# Nanobody substitutions against a Phaeobacter toxin

The target is a toxin from Phaeobacter: MGQPDPLSLYLTPKAQSDLEEVWLYSVRTWGREQADLYLDTLEQVFETLCYLPELAREYTEISPAVRMHQTGQHVVIYQAQADHLAVIRILGVRQNWRGVIRALDA

The starting nanobody, numbered sequentially like the target, is: QVQLQESGGGLVQAGGSLRLSCAASGRLIDRLTIGWFRKAPGKEREFVAAIRMKSGTTYYADSVKGRFAFSRDNAKNTVYLQMNSLKPEDTAVYYCVAGWGVSTGYDEPEAYKYWGQGTQVTVSS

Predicted complex (target, then binder):
């Protein structure tokens, strides 16, 4: 019995923009070296979620439900789809992420 | 933000070669996946190839394996796609594409936020 195959990673365009903003903020705040290490951590989190998509519980107050995984100063908002891990947003823990999540309700 | 500039397209006889270039400008270039899609008239966009800039790992569509190869010049943030043994069915507009955090979904156009203007490749019989 081997490891299960991971889901395919998909960052939405907004999540890709969030990642750029995380990096830029981190460079300005802590310098390039620390920003690069923090991005490595976020990328490792994405890989972990691809292997363990149910690691975070669902936030069911919106439809479709999302999962939220906090790492460092950010929350990774994602969905486990049939063959994809879809990263929807990457938001600061002090940001109004509840308001952002409700705006996702389609 | 990232901007992509393609070059190197043109007209070539079947069996010939072309080298496409994609120059990337912006921040975080070393964390991008850079790739190529192509669009022929009457067909959907087709994945051609991608390279993960951090690791150098490359991916190729089955239709181009063994004929197309990446190289790169990291000092210029430029990737090259060497296209050998060209066939008429390779005729298309080739788009350089780039995205962050693209790993196992490299063959899906929705994974790429940044798209170049395209360069025409025409392979005559």
């Amino acid at each position: 019995m081997g490891q299960p195959d991971p889901l395919s990673l998909y960052l939405t365009p907004k999540a890709q923009s969030d990642l750029e903003e995380v990096w830029l903020y981190s460079v300005r705040t802590w310098g390039r070296e620390q920003a690069d290490l923090y991005l490595d951590t976020l990328e490792q989190v994405f890989e972990t979620l691809c292997y363990l998509p149910e690691l975070a519980r669902e936030y069911t107050e919106i439809s479709p439900a999302v999962r939220m995984h906090q790492t460092g100063q950010h929350v990774v908002i994602y969905q486990a789809q049939a063959d994809h891990l879809a990263v929807i947003r990457i938001l600061g823990v002090r940001q109004n992420w509840r308001g952002v999540i409700r705006a996702l309700d389609a | 933000q990232v901007q992509l500039q393609e070059s190197g397209g043109g007209l070539v006889q079947a069996g010939g070669s072309l080298r496409l270039s994609c120059a990337a400008s912006g921040r975080l270039i070393d964390r991008l996946t850079i790739g190529w899609f192509r669009k022929a008239p009457g067909k959907e966009r087709e994945f051609v190839a991608a390279i993960r800039m951090k690791s150098g790992t490359t991916y190729y569509a089955d239709s181009v394996k063994g004929r197309f190869a990446f190289s790169r010049d990291n000092a210029k943030n430029t990737v090259y796609l060497q296209m050998n043994s060209l066939k008429p069915e390779d005729t298309a507009v080739y788009y350089c594409v780039a995205g962050w955090g693209v790993s196992t979904g490299y063959d899906e156009p929705e994974a790429y936020k940044y798209w170049g203007q395209g360069t025409q490749v025409t392979v005559s019989s």

All structures and binding outcomes here come from computation, not measurement.

## Step 1: Gly99→His + Gly101→Leu

Binding under Gly99→His + Gly101→Leu is predicted to be impaired relative to the starting design. Both glycines lie in CDR3, with Gly99 grazing target Gln16 and Gly101 grazing target Leu9 and Leu11. The variant has no reliable pose. The added bulk may crowd the loop or restrict its backbone, but neither substitution can be singled out.

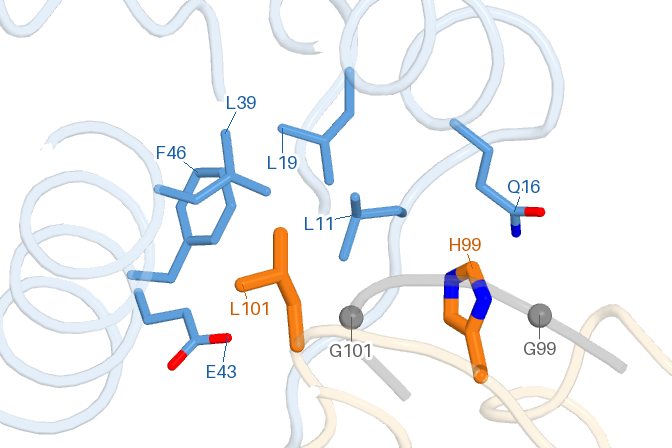
Gly99→His and Gly101→Leu near target Leu11, Gln16 and Leu19, with old side chains gray, new ones orange and target residues blue. Each close-up shows one of several predicted models, with close polar atoms joined by dashes; the description keeps to bonds found in a majority of the models.

## Step 2: Gly101→Asp + Ser103→Asp

Compared with the starting design, the binder carrying Gly101→Asp + Ser103→Asp shows a predicted loss of affinity. Both CDR3 residues originally brush target Leu9, and the variant cannot be placed with confidence. Carboxylates are costly to bury beside leucines. Since leucine at 101 also accompanies a loss, that position may simply need glycine.

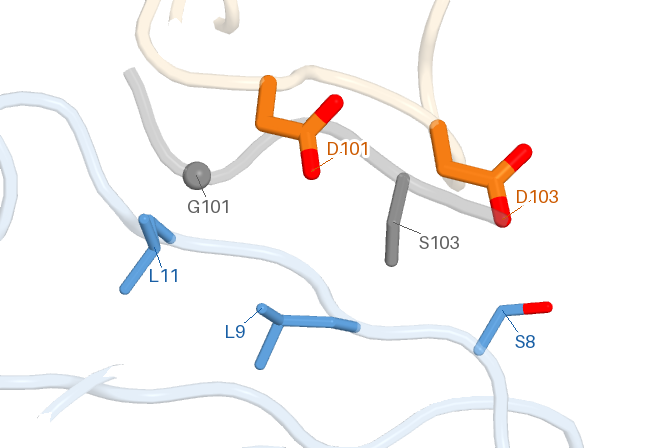
Gly101→Asp and Ser103→Asp beside target Ser8, Leu9 and Leu11.

## Step 3: Gly99→Arg + Trp100→Met

The Gly99→Arg + Trp100→Met form is predicted to grip the target more tightly, and both substitutions carry forward. Met100 keeps the tryptophan's backbone hydrogen bond and packing with target Gln16, while trading contact with target Glu20 for Leu19. Arg99 only skims target Leu9 and Gln16.

Nearby, binder Val102 gains packing against target Leu9, Leu11 and Glu43. A flexible methionine may let CDR3 settle into this largely hydrophobic patch, although its contribution cannot be separated from the arginine's.

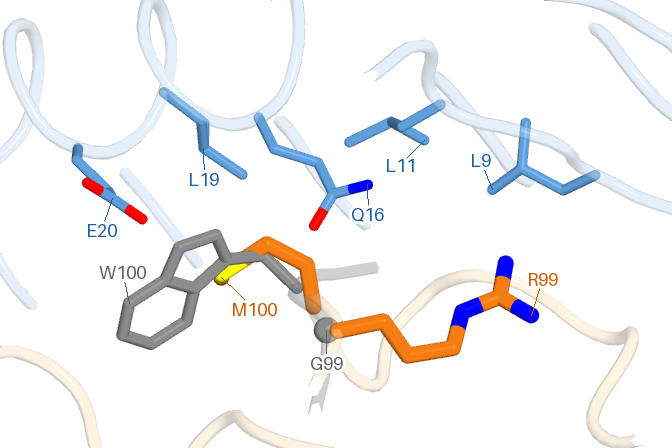
Gly99→Arg and Trp100→Met with target Leu9, Gln16, Leu19 and Glu20.

## Step 4: Ser103→Met + Thr104→Tyr

Under Ser103→Met + Thr104→Tyr, the modelled interaction is disfavoured against the best design so far. Binder Ser103 hydrogen-bonds to the backbone of target Leu11, whereas methionine finds no lasting contact. Tyr104 rests against target Ser8 and Leu9 but lacks the threonine's hydrogen bonds to the Leu9 backbone. Binder Val102 also loses target Glu43 and Phe46. Larger side chains seem to fit poorly along this target strand.

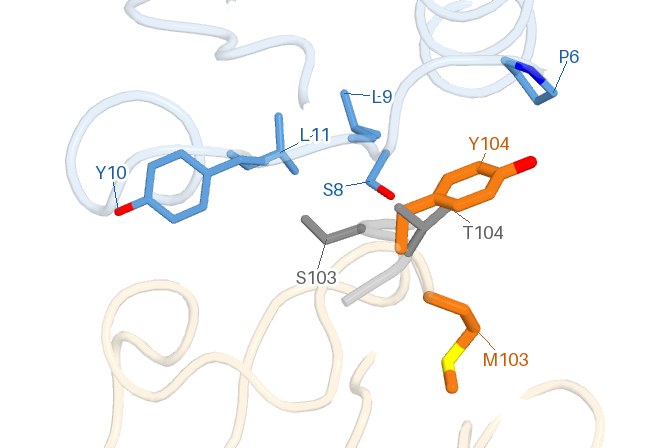
Ser103→Met and Thr104→Tyr along target Ser8, Leu9, Tyr10 and Leu11.

## Step 5: Arg31→Tyr + Met100→Ser

Predicted binding under Arg31→Tyr + Met100→Ser is severely impaired, and no dependable pose emerges. In CDR1, Arg31 forms salt bridges with target Asp40 and Glu43, hydrogen-bonds to the Asp36 backbone and lies against Leu39. Tyrosine removes the charge facing this acidic surface, while serine is probably too short to replace Met100 against target Leu19. Either could account for the drop.

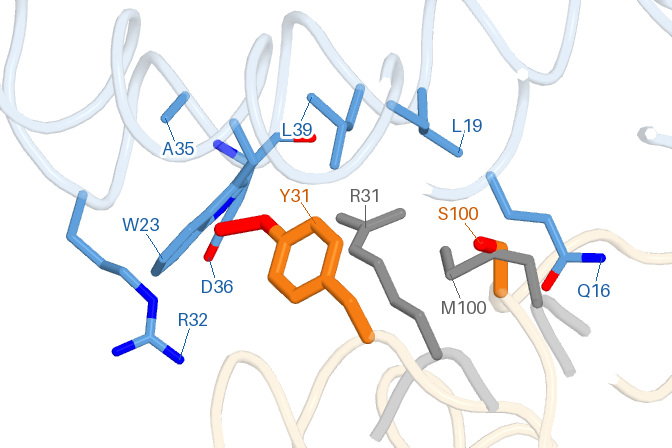
Arg31→Tyr and Met100→Ser with target Gln16, Leu19, Asp36 and Leu39.

## Step 6: Arg27→Tyr + Tyr114→Lys

Compared with the best design so far, the binder carrying Arg27→Tyr + Tyr114→Lys loses predicted affinity. In CDR1, Arg27 lies across target Trp23 and Leu24, but tyrosine keeps only Trp23, and neighbouring Leu28 loses target Leu39. At the end of CDR3, Lys114 gives up the tyrosine's hydrogen bond to target Glu20 without forming a stable salt bridge. Opposite charges alone do not ensure a contact.

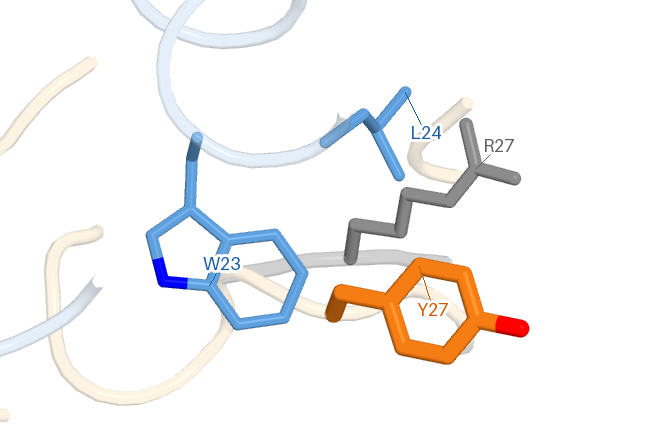
Arg27→Tyr beside target Trp23 and Leu24.

## Step 7: Thr104→Val + Tyr114→Arg

The Thr104→Val + Tyr114→Arg form is expected to hold the target less tightly. Valine resembles threonine in shape but has no hydroxyl. It touches target Ser8, Glu47 and Cys50, and the hydrogen bonds to Leu9 disappear. Arg114, like lysine, fails to engage target Glu20.

New salt bridges join binder Asp30 to target Arg32 and binder Arg52 to target Glu43. They apparently cannot offset the losses, which include binder Lys54's bridge to Glu43 and CDR1 packing on target Trp23 and Leu39.

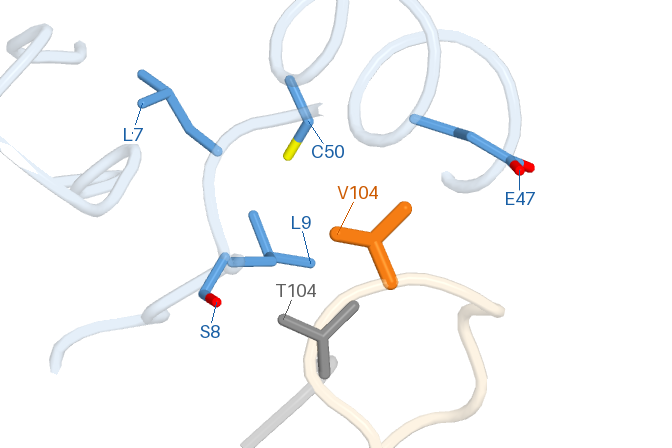
Thr104→Val with target Ser8, Leu9, Glu47 and Cys50.

## Step 8: Arg31→Ser + Ser103→Asn

Under Arg31→Ser + Ser103→Asn, the predicted interaction is strongly disfavoured, leaving the pose uncertain. Serine has neither the charge nor the reach of binder Arg31 toward target Asp40 and Glu43. Asn103 replaces the serine bonded to the backbone of target Leu11. As in step 5, a large drop accompanies a neutral residue at 31, suggesting that its charge matters.

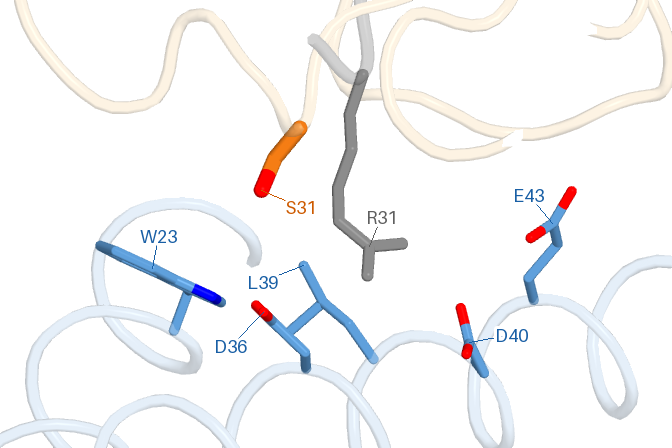
Arg31→Ser facing target Asp36, Leu39, Asp40 and Glu43.

## Step 9: Arg27→Val + Lys113→Thr

Binding under Arg27→Val + Lys113→Thr is computed to be greatly impaired, with no trustworthy pose. Binder Arg27 covers target Trp23 and Leu24, while Lys113 in CDR3 lies against target Pro13 and Gln16 and hydrogen-bonds to Ser17. Both replacements are short and branched, so they probably cannot reach along this helix. They also remove positive charge from an interface rich in target carboxylates.

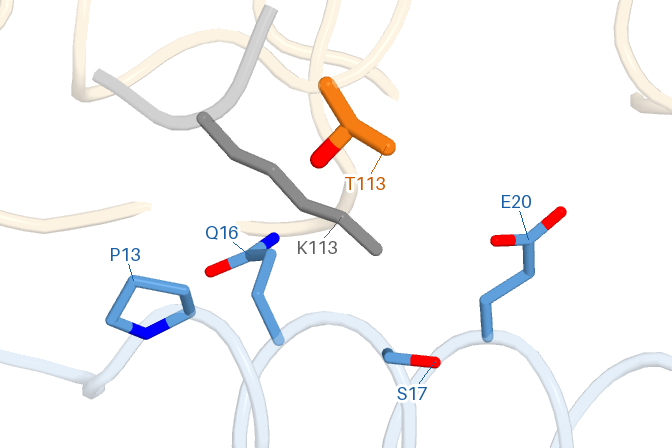
Lys113→Thr beside target Pro13, Gln16, Ser17 and Glu20.

## Step 10: Leu28→Arg + Arg99→Gln

Against the best design so far, the binder carrying Leu28→Arg + Arg99→Gln shows a large loss of predicted affinity and no well-defined pose. Binder Leu28 nestles against target Glu20, Trp23 and Leu39, where a long, charged arginine may fit badly. Arg99 makes only glancing contacts, so these do not explain any cost of its replacement.

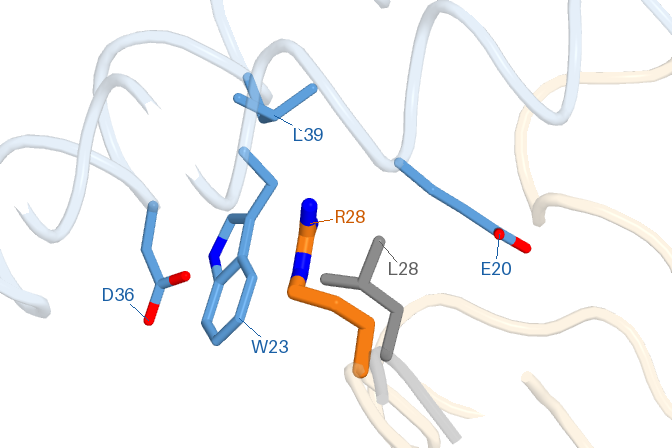
Leu28→Arg among target Glu20, Trp23, Asp36 and Leu39.

## Step 11: Leu28→Asn + Met100→Leu

The Leu28→Asn + Met100→Leu form is predicted to grip the target far less tightly, and its placement is unresolved. Asparagine puts a polar amide where binder Leu28 meets target Trp23 and Leu39. Leu100 remains hydrophobic, but its branching may prevent it from following methionine against target Gln16 and Leu19. The two effects cannot be separated.

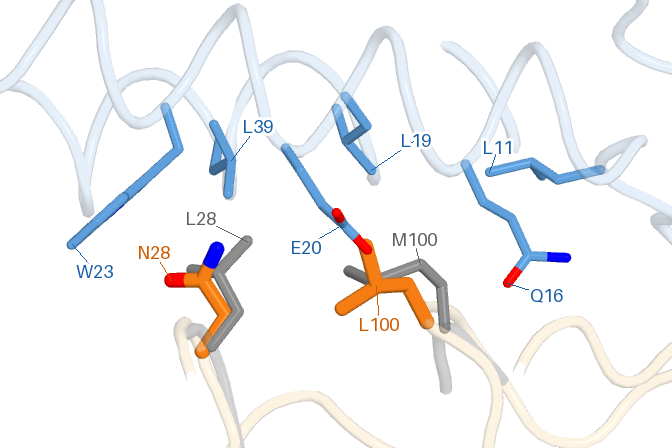
Leu28→Asn and Met100→Leu, laid onto the earlier design's pose, with target Gln16, Leu19, Trp23 and Leu39.

## Step 12: Leu28→Thr + Ser103→Gly

Under Leu28→Thr + Ser103→Gly, the modelled interaction is favoured, and both substitutions carry forward. The pose shifts. Thr28 leaves the leucine's packing site and hydrogen-bonds to target Arg32, so position 28 need not be hydrophobic. Gly103 gives up the bond to target Leu11 and only brushes Leu9.

New salt bridges link binder Arg27, Asp30 and Lys-free position 31's arginine to target Glu20, Arg32 and Asp36, respectively. These may outweigh the losses, including binder Met100's backbone bond to target Gln16. Glycine's flexibility could permit the shift, but neither substitution is tested alone.

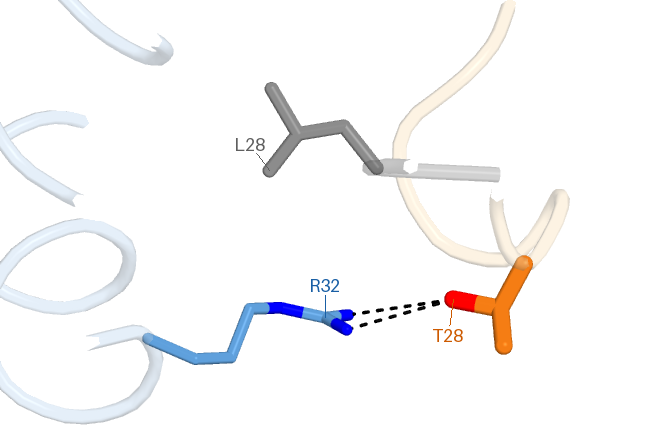
Leu28→Thr beside target Arg32, with the old binder laid onto the new pose.

## Step 13: Val102→Leu + Gly103→Arg

Binding under Val102→Leu + Gly103→Arg is predicted to be impaired, and the pose moves again. Leu102 sits against target Leu11 and Glu43 but lacks the valine's backbone hydrogen bond to Gln16. Arg103 forms salt bridges with target Glu43 and Glu47. Meanwhile, binder Arg31 loses its bridge to Glu43, and binder Arg99 and Gly101 lose contacts with Gln16. The new charge pairs appear to come at the expense of the loop's existing fit.

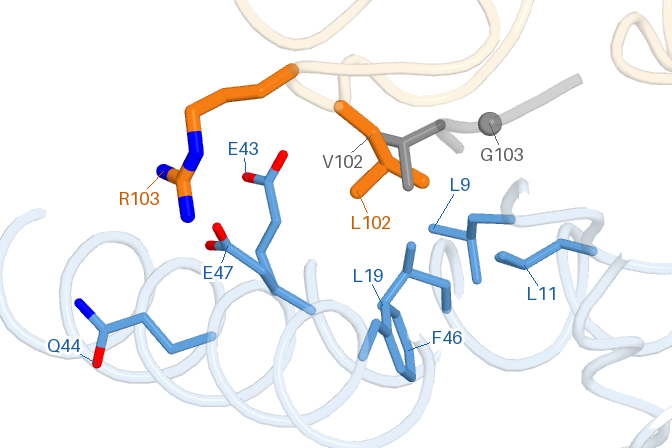
Val102→Leu and Gly103→Arg with target Leu11, Glu43, Phe46 and Glu47.

## Step 14: Lys54→Gly + Gly105→Ser

Compared with the best design so far, the binder carrying Lys54→Gly + Gly105→Ser shows a steep fall in predicted affinity and cannot be positioned reliably. Glycine removes the salt bridge from Lys54 in CDR2 to target Asp40, a plausible cause. However, binder Gly105 lies just beside target Tyr10, and serine there could also disturb the CDR3 backbone.

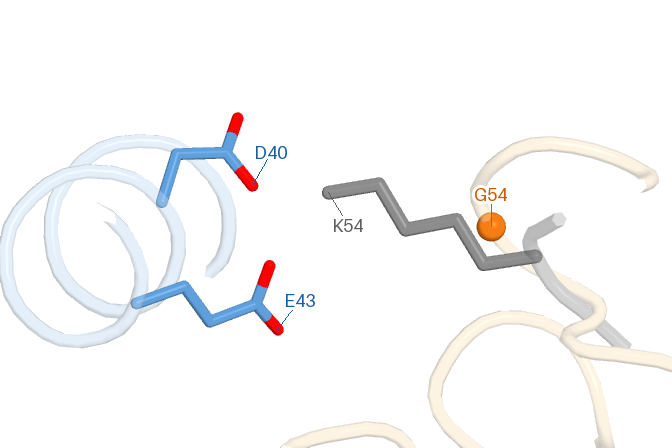
Lys54→Gly opposite target Asp40 and Glu43.

## Step 15: Arg31→Lys + Leu32→Met

The Arg31→Lys + Leu32→Met form is expected to grip the target more tightly, and both substitutions carry forward. The local contacts do not explain this. Lys31 only rests against target Asp36, losing the arginine's salt bridges to Asp36, Asp40 and Glu43. Neither residue at binder position 32 contacts the target consistently.

The gain may be indirect, since binder Val102 picks up packing against target Leu11, Leu19 and Glu43, though binder Gly101 and Lys113 lose polar contacts. Lysine retains the charge that tyrosine and serine lack, so position 31 may need general charge complementarity more than particular bridges.

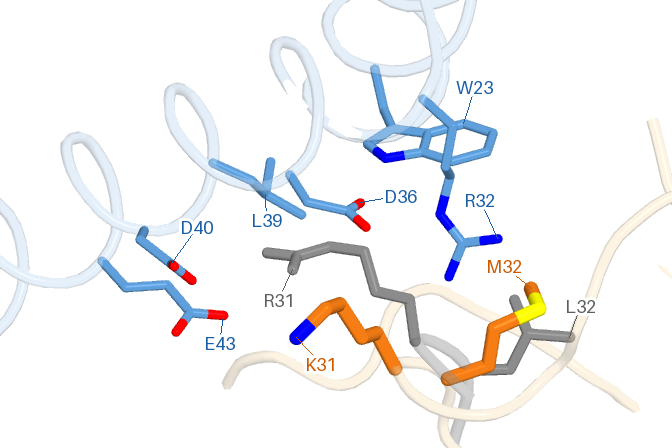
Arg31→Lys and Leu32→Met with target Asp36, Leu39, Asp40 and Glu43.

## Step 16: Asp30→Glu + Val102→Ala

Under Asp30→Glu + Val102→Ala, the computed interaction is heavily disfavoured, and no convincing pose remains. Binder Val102 packs among target Leu11, Leu19, Glu43 and Phe46, a pocket that alanine would probably underfill. Glu30 keeps its charge, but its extra length may upset the salt bridge that binder Asp30 makes with target Arg32.

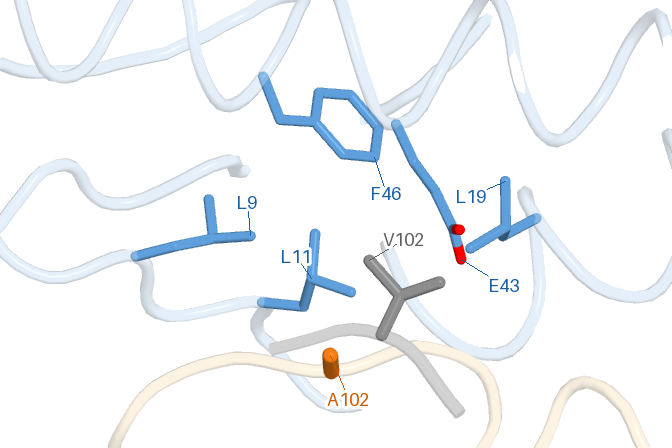
Val102→Ala among target Leu11, Leu19, Glu43 and Phe46.

## Step 17: Lys54→Arg + Val102→Ala

Predicted binding under Lys54→Arg + Val102→Ala is sharply impaired, again without a reliable pose. Arginine preserves the charge with which binder Lys54 bridges target Asp40 and Glu43, though it is bulkier. Val102→Ala accompanies a large drop beside two different conservative substitutions, making lost pocket packing the likeliest shared cause.

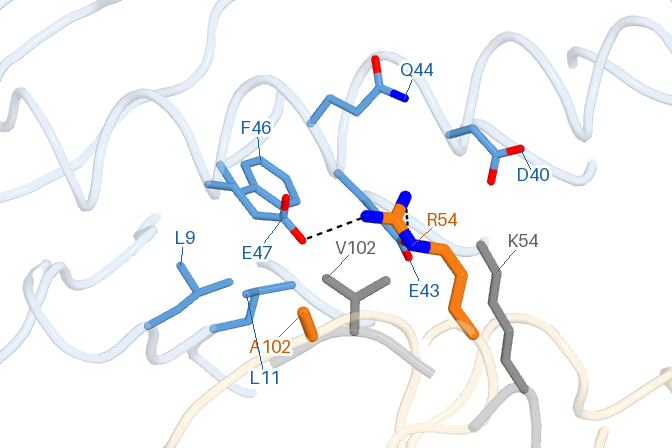
Lys54→Arg and Val102→Ala with target Leu11, Asp40, Glu43 and Phe46.

## The resulting design and what the target favors

The best design overall comes from step 15 and carries Leu28→Thr + Arg31→Lys + Leu32→Met + Gly99→Arg + Trp100→Met + Ser103→Gly. Its predicted binding is far better than the starting design's, with moderate confidence in the modelled interface.

Its sequence is: QVQLQESGGGLVQAGGSLRLSCAASGRTIDKMTIGWFRKAPGKEREFVAAIRMKSGTTYYADSVKGRFAFSRDNAKNTVYLQMNSLKPEDTAVYYCVARMGVGTGYDEPEAYKYWGQGTQVTVSS

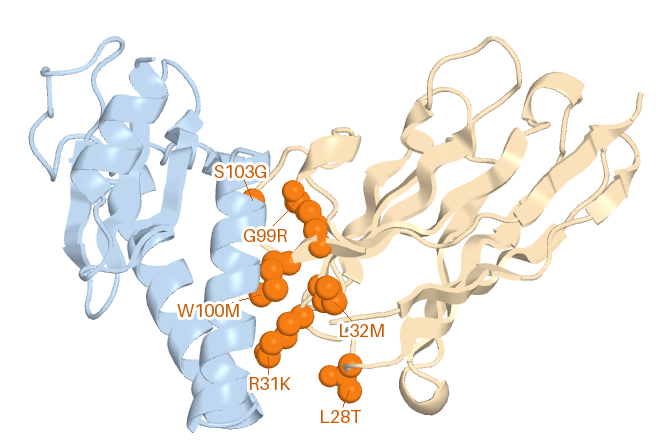
The final complex, with the target pale blue, the binder pale orange and side chains that differ from the start as orange spheres.

The predictions favor a closely fitted hydrophobic centre in CDR3. Binder Val102 fills the pocket at target Leu11, Leu19 and Phe46, while flexible Met100 lies against target Leu19, Glu20, Trp23 and Leu39. Glycines at binder positions 101, 103 and 105 may keep the loop adaptable, and Thr104 hydrogen-bonds to the backbone of target Leu9.

Around this centre, the models favor complementary polar groups. Binder Lys54 pairs with target Asp40 and Glu43, and position 31 appears to need a positive charge near target Asp36. Binder Arg27, Lys113 and Tyr114 gather around target Glu20, while binder Thr28 and Asp30 engage target Arg32.

Because every substitution comes paired with another, individual preferences remain inferences. On the binder, the predictions argue against resizing Val102, adding bulk at 101 or 103, neutralizing 27, 31 or 54, and replacing Thr104 or Tyr114. They also discourage adding salt bridges at the cost of the CDR3 fit.